# Reviewing minibinder swaps against a DUF2480 domain-containing protein

The target is a DUF2480 domain-containing protein from Chlorobiales.

Target sequence: MDNKALIEFDIQDFLWNGILKESVFREKLEAHDWSQYDNRKVIIKGCGSTPIPTWAYMVVTAYLVQHAEKVMYGEACAAVPIFKRTKTAATETNAPA

Starting binder sequence: SRELRRERRAMRRAIANRPKSLRPRVRALRRLADLERRAERSPDPEAILRNGLILARYFVNPESPPSREEAERALEEQDRLLSQ

Predicted complex (target, then binder):
């Protein structure tokens, strides 16, 4: 049974009092436990009362691709794929000289 | 601005010489994010997001990235949108 649920990463959860403040955003991302996404399928969401700029999506993507099996943007039924770890993933990250 | 132009040229070089492994690909994406943050005043945020996703996929997607030509066009369109 390798059917793992899709994890939603909601950027709105990393705001400061509903405001995207870069320093607070970076601190929260650095403190976040990214290992929970190891080998998981993750969709990045940003819909909410605060508009989320593209650079915030890119920063989150940069963290997630180091851990997740798959990273997507949007909603589950219409997700836009960004990244999928290769089926021989160990080979690419551990390639000898 | 001059700083943005210098960073844009560096990004063009990164697109022309796409990094071969995950770590430098992540670094290229972080540089792109920094460029986008400084140029956030976009009149067309949907186009900025669309082009940003093309560039993100180009750098980090190992199996089916956009072509280098697509990434170059996306960066040129971003530059146009962000320079007024």
């Amino acid at each position: 049974m390798d059917n793992k649920a899709l994890i939603e990463f909601d950027i709105q959860d990393f705001l400061w009092n509903g405001i995207l403040k870069e320093s607070v955003f970076r601190e929260k991302l650095e403190a976040h436990d990214w290992s929970q996404y190891d080998n998981r399928k993750v969709i990045i969401k940003g819909c909410g009362s605060t508009p989320i700029p593209t650079w915030a999506y890119m920063v989150v993507t940069a963290y997630l691709v180091q851990h997740a099996e798959k990273v997507m943007y949007g909603e589950a039924c219409a997700a836009v794929p960004i990244f999928k770890r290769t089926k021989t993933a160990a080979t690419e990250t551990n390639a000898p000289a | 601005s001059r700083e943005l132009r210098r960073e844009r040229r560096a990004m063009r070089r990164a697109i022309a010489n796409r990094p071969k492994s995950l770590r430098p690909r992540v670094r290229a994406l972080r540089r792109l994010a920094d460029l986008e943050r400084r140029a956030e005043r976009s009149p067309d945020p949907e186009a900025i997001l669309r082009n940003g996703l093309i560039l993100a996929r180009y750098f980090v997607n190992p199996e089916s990235p956009p072509s280098r030509e697509e990434a170059e066009r996306a960066l040129e369109e971003q530059d146009r949108l962000l320079s007024q």

Every structure and binding outcome described here is a computational prediction, not a measurement.

## L29P and R37Q

The starting binder is the first reference, the running best against which a variant is judged. In its helix 2, L29 rests against target M58, T61 and A62, while R37 touches W55 and forms a salt bridge with E22.

This variant is a far poorer predicted binder, with no reliable placement on the target. Proline probably disrupts the helix and glutamine cannot keep the salt bridge, though their effects are not separated.

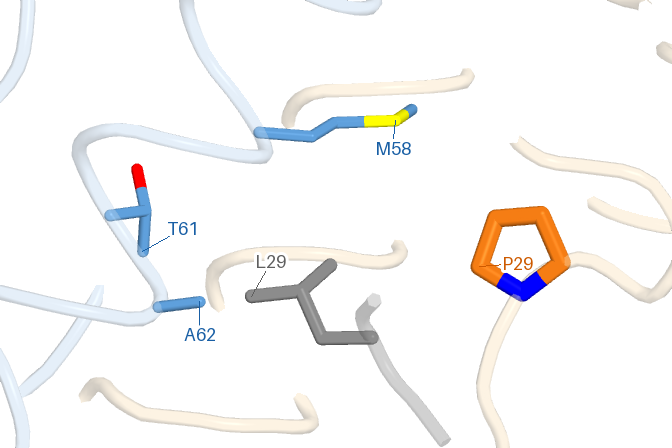
L29P laid onto the earlier design's pose near target M58, T61 and A62, with the old side chain gray, the new one orange and target residues blue. Here and below, any dashes link polar atoms that lie close in one sampled model; the text follows the consensus of the predictions, so the two can differ.

## E36Q and G52A

Binder E36, in helix 2, lies against target W55 and M58. G52, in helix 3, only grazes T54 and M58.

Predicted affinity increases, and the variant becomes the reference. Q36 contacts target T54 and W55 and hydrogen bonds to the W55 backbone, plausibly because an amide can donate a bond where a carboxylate cannot. A52 sets its methyl against M58 and may also steady the helix. Either swap could be responsible.

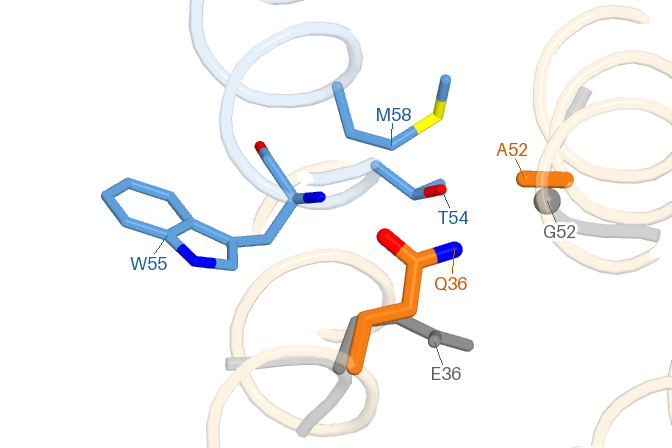
E36Q and G52A beside target T54, W55 and M58.

## A33L and P62Y

Binder A33 in helix 2 touches target W55, and P62 in the loop after helix 3 meets F83 and T86.

The predicted effect is strongly negative, and no dependable complex emerges. Leucine may be too large for the space beside W55, or the loop may need proline's rigidity.

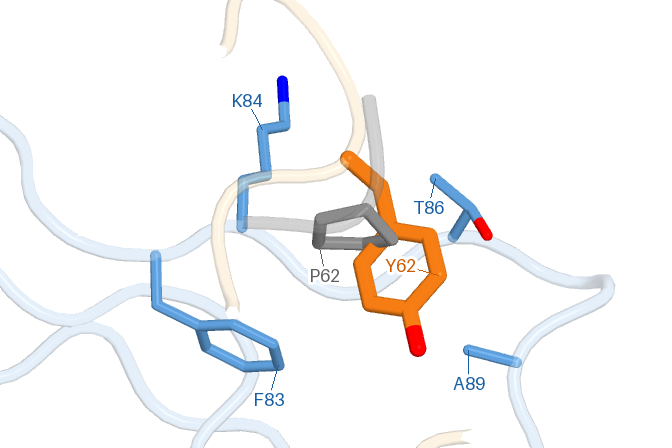
P62Y near target F83, K84, T86 and A89.

## D34E and E77R

Binder D34 in helix 2 just brushes target R26. E77 in helix 4 has no consistent target contact.

The pair comes out ahead in the prediction, and both swaps join the reference. E34 still only brushes R26 and R77 stays off the interface, so the contacts do not explain the gain.

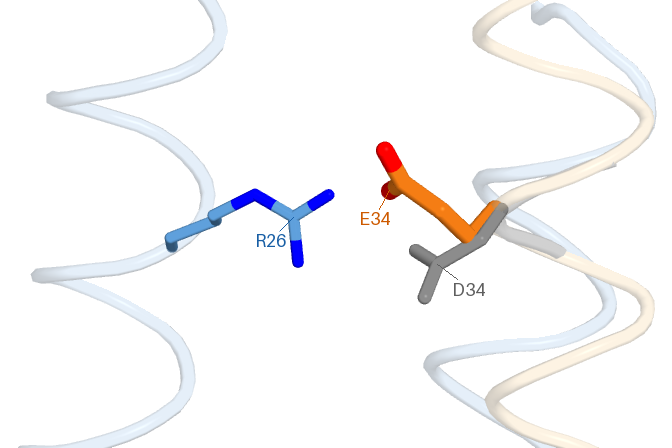
D34E with target R26.

## A33I and L53Y

Binder A33 sits against target W55, while L53 in helix 3 fits against Y73 and I82.

This variant is expected to be a much weaker binder and finds no convincing position on the target. Both swaps add bulk at existing contacts, so crowding at either is a reasonable guess.

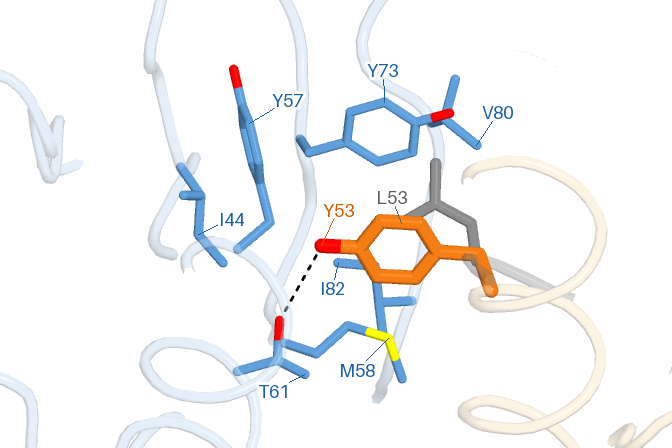
L53Y among target residues including Y57, M58, Y73 and I82.

## R30M and L49K

Binder R30 in helix 2 leans on target A62, and L49 in helix 3 lies against Y57 and Y73.

Predicted affinity decreases sharply. M30 spreads across target V59, A62 and Y63, but K49 leaves both tyrosines and scarcely reaches T54. Binder Q36 also loses its bond to the W55 backbone. A charged lysine probably suits the aromatic patch poorly, although M30 may share the blame.

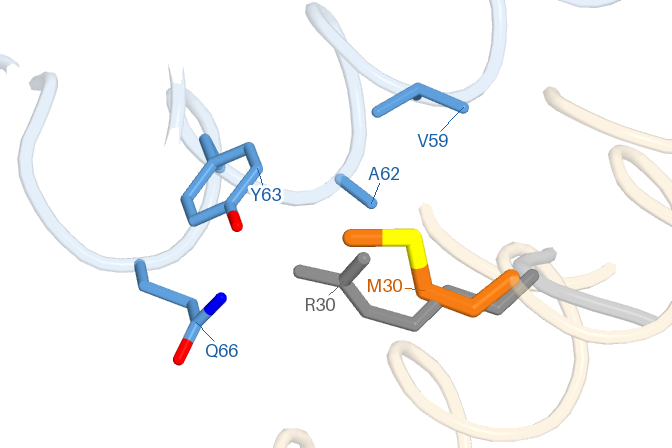
R30M near target V59, A62, Y63 and Q66.

## A56E and N61D

Binder A56 in helix 3 touches target M58. N61, in the following loop, hydrogen bonds to the backbone of target I82.

The variant falls far behind in the prediction. E56 reaches target M58 and I82 and hydrogen bonds to T61 and Y73, yet D61 loses its backbone bond, as does binder Q36. Burying a larger, charged side chain may cost more than its new bonds repay, and aspartate lacks asparagine's hydrogen bond donor.

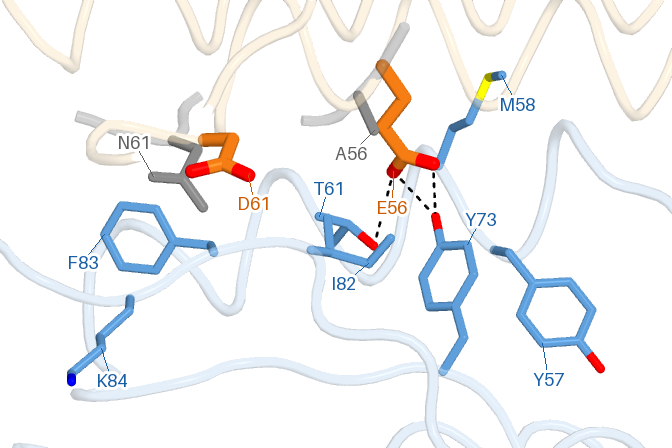
A56E and N61D with target residues including M58, T61, Y73 and I82.

## A52E and A56Q

The binder's A52 and A56, a turn apart on helix 3, both rest on target M58.

The result is a much poorer predicted binder. E52 and Q56 still touch M58, but binder Q36 loses its T54 contact and W55 bond, and L49 leaves target Y57. The longer polar side chains probably prop the binder away from its close fit.

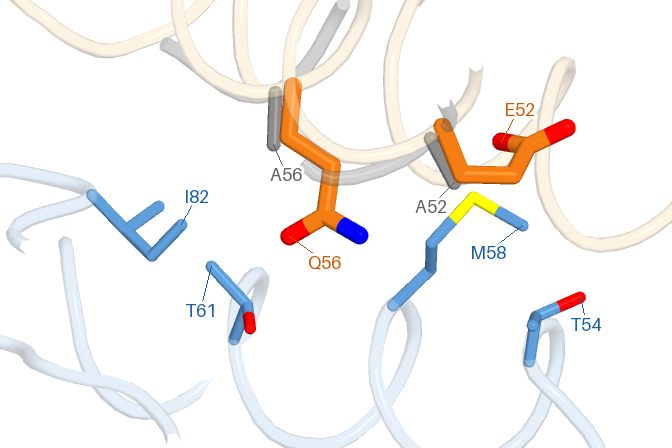
A52E and A56Q near target T54, M58, T61 and I82.

## I48V

Binder I48, in helix 3, is in contact with target T54.

The predicted effect is positive, and V48 is carried forward. Valine keeps the T54 contact, while binder V26 loses touch with target A62. A shorter side chain may fit more easily, but the contacts offer no clear explanation.

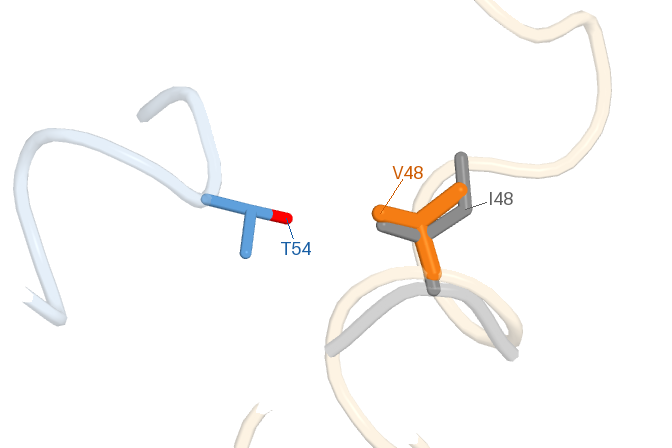
I48V beside target T54.

## R30E and L53A

Binder R30 contacts target A62, and L53 lies against Y73 and I82.

A large decrease in predicted affinity follows. E30 hardly meets A62, A53 hardly meets Y73, and binder Q36 and N61 both lose their bonds to the target backbone. Trimming leucine likely leaves a hydrophobic gap, though the charge reversal may matter too.

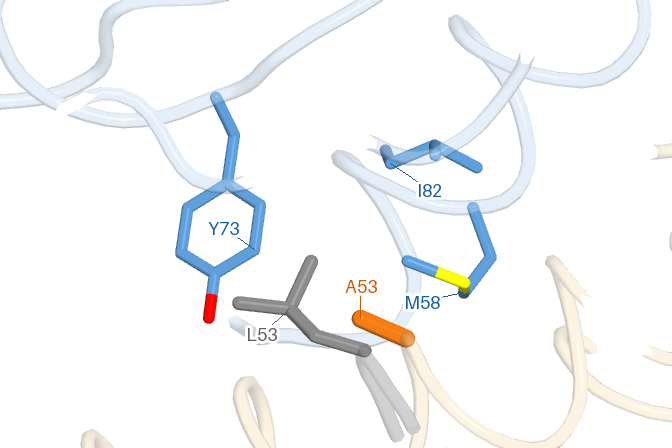
L53A near target M58, Y73 and I82.

## R25M and Q36K

Binder R25 in helix 2 makes no lasting target contact. Q36 touches target T54 and W55 and bonds to the W55 backbone.

This pair comes out far behind in the prediction, with no trustworthy binding arrangement. Q36K is the likelier cause, since it replaces a bonded amide with a longer, charged side chain.

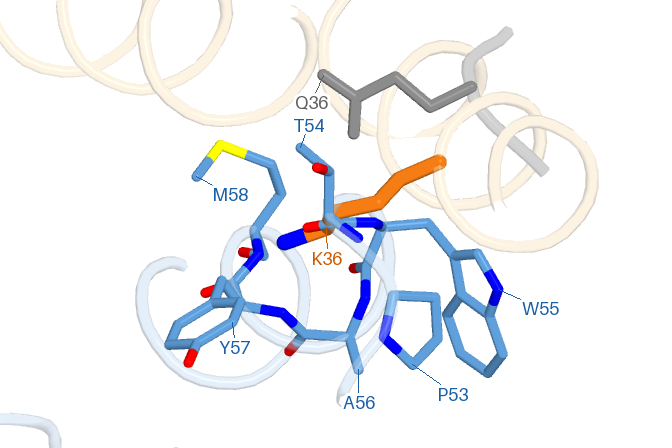
Q36K laid onto the earlier design's pose near target T54, W55 and M58.

## P24E

Binder P24, in helix 2, has no regular contact with the target.

Predicted affinity is essentially unchanged, and the reference keeps proline. E24 also stays clear of the target, which probably explains the tolerance.

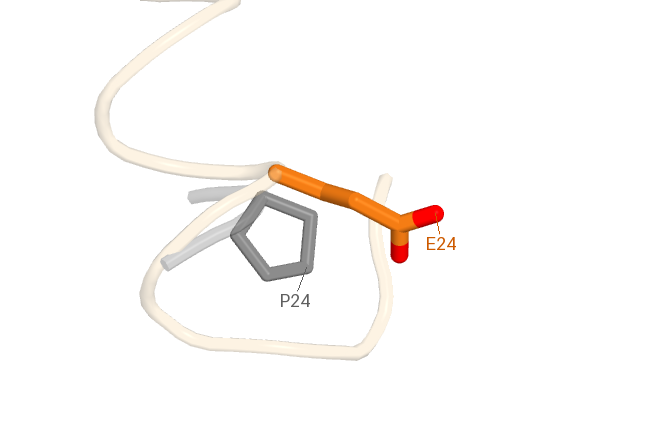
P24E, with no target residue close enough to be drawn.

## L32W and R37A

Binder L32 in helix 2 rests on target M58. R37 touches W55 and pairs with E22, but also sits near the similarly charged R26.

The variant is expected to bind far more weakly. W32 keeps M58 and A37 keeps W55, but the E22 salt bridge goes, along with binder Q36's bond to W55. Tryptophan may crowd the fit around M58, and alanine offers E22 no partner.

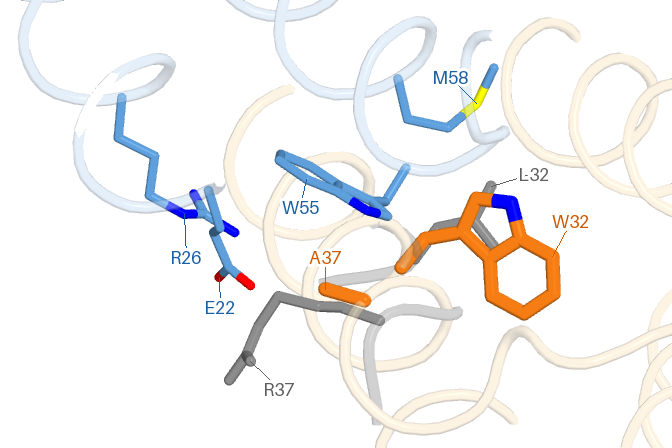
L32W and R37A with target E22, R26, W55 and M58.

## R30Y and A33I

Binder R30 lies against target A62, and A33 against W55.

The predicted effect is heavily negative. Y30 stays on A62, while I33 contacts M58 and V59 in place of W55. Binder L49 and R57 gain hydrogen bonds, but Q36 loses its own and V26 leaves target Q66. Every enlargement of A33 has fared badly, suggesting limited room, although each came with a second swap.

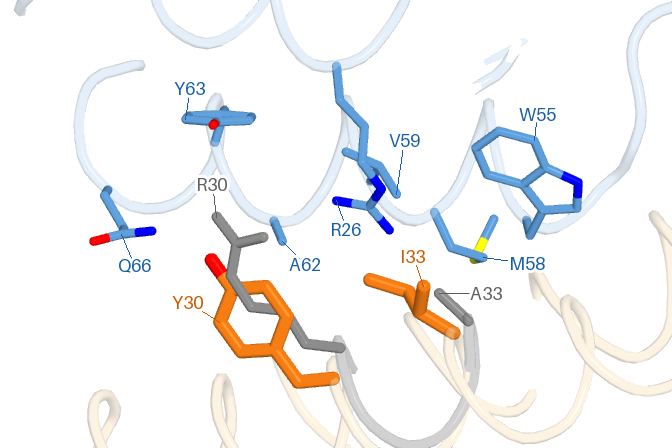
R30Y and A33I near target residues including W55, M58, V59 and A62.

## Q36K

Binder Q36, which contacts target T54 and bonds to the W55 backbone, now changes alone.

Predicted affinity decreases steeply, and again no reliable complex forms. This swap is therefore sufficient for the loss without R25M. Lysine can donate hydrogen bonds, but its length and charge probably do not suit the site that the neutral amide fills.

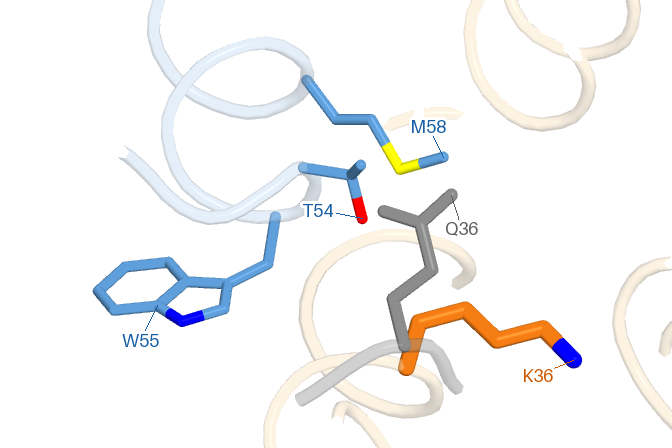
Q36K near target T54, W55 and M58.

## A56I

The methyl group of binder A56 sits against target M58.

With isoleucine there, the design is a far poorer predicted binder. I56 reaches target Y57, M58 and T61, but binder A52 loses M58, and Q36 loses its T54 contact and W55 bond. Acidic, neutral polar and hydrophobic replacements have all accompanied large losses here, so size is the likely problem.

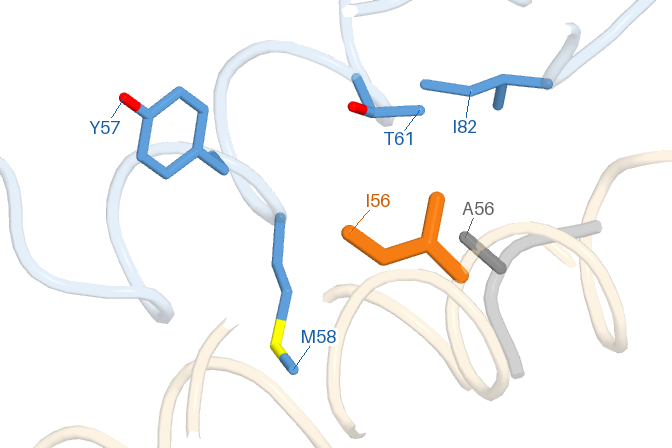
A56I among target Y57, M58, T61 and I82.

## R25K and A52R

Binder R25 has no steady partner on the target, while A52 touches M58.

The prediction puts this variant well behind. K25 remains off the interface. R52 contacts M58 and hydrogen bonds to T54, but binder L29 loses M58 and Q36 loses its W55 bond. As with glutamate at 52, a long side chain seems to displace its neighbors, whatever its charge.

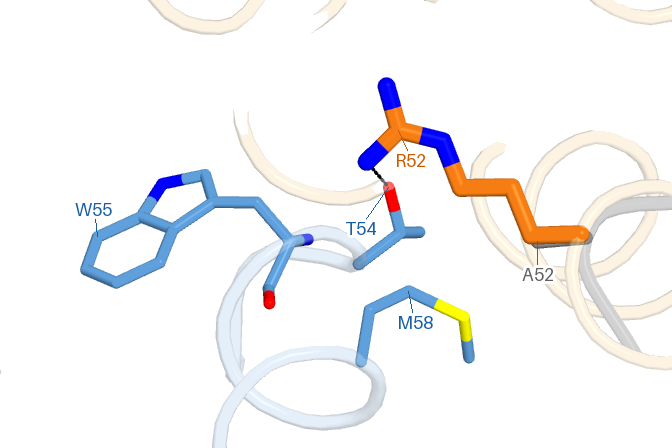
A52R near target T54, W55 and M58.

## R25H and L49Y

Binder R25 lies outside the interface, and L49 rests against target Y57.

A much weaker binder is expected, and its placement on the target is uncertain. L49Y is the more plausible cause, as a rigid ring may not fit where leucine does, though it is not tested alone.

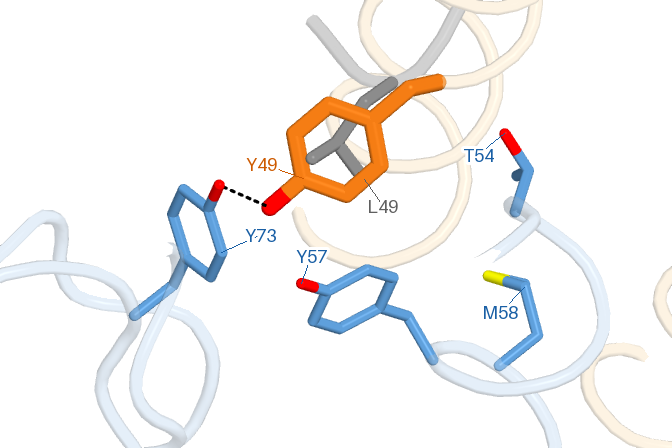
L49Y near target T54, Y57, M58 and Y73.

## A14L and R37Y

Binder A14 in helix 1 makes no consistent target contact. R37 touches target W55 and forms a salt bridge with E22, close to the positive R26.

This variant is a better predicted binder and becomes the reference. Y37 lies against W55 and E22 and hydrogen bonds to E22, while binder E63 gains contact with target K84. Tyrosine plausibly satisfies both partners without repelling R26. L14 stays off the interface, but an indirect contribution cannot be excluded.

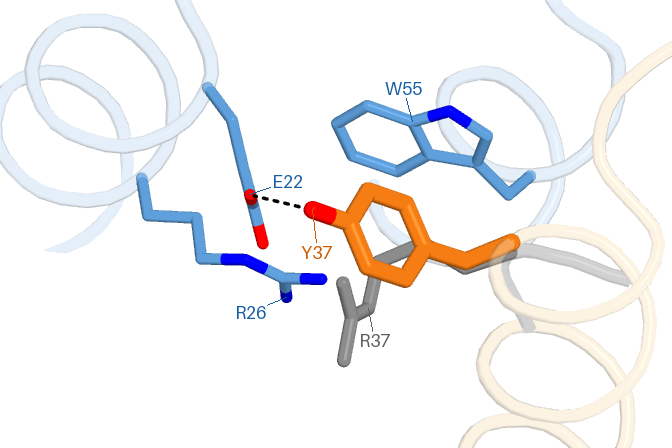
R37Y with target E22, R26 and W55.

## The final design and what the target wants

The best design carries A14L, D34E, E36Q, R37Y, I48V, G52A and E77R. It is a far better predicted binder than the start, with a confidently modelled interface.

Final binder sequence: SRELRRERRAMRRLIANRPKSLRPRVRALRRLAELQYRAERSPDPEAVLRNALILARYFVNPESPPSREEAERALERQDRLLSQ

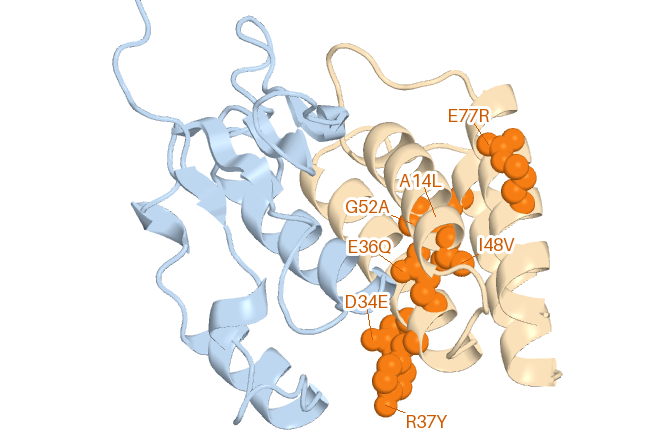
The final complex, with the target pale blue, the binder pale orange and side chains that differ from the start as orange spheres.

The predictions favor binder helices 2 and 3 fitting closely around the target helix that bears T54, W55 and M58. Binder L29 and L32 supply hydrophobic contact with M58, while L49 and L53 cover target Y57, Y73 and I82. Valine suits binder position 48 beside target T54. Alanine is favored at binder positions 33, 52 and 56, with the most direct evidence at 56.

Among polar contacts, the predictions favor glutamine at binder position 36, whose bond to the target W55 backbone is missing in every poorer variant that retains a clear pose. Binder position 37 appears to want a side chain that both covers W55 and bonds to E22, as tyrosine does. At the other end, binder V60, N61, P62 and E63 engage the target's I82 to K84 strand, with N61 bonding to its backbone and E63 pairing with K84.

The predictions argue against lysine at binder position 36 and added bulk at 56. Less directly, they disfavor enlarging A33 or A52, putting proline at 29, and replacing the interface leucines with charged, aromatic or much smaller residues. Extra contacts do not ensure a better predicted binder when they disturb the close fit around target W55 and M58.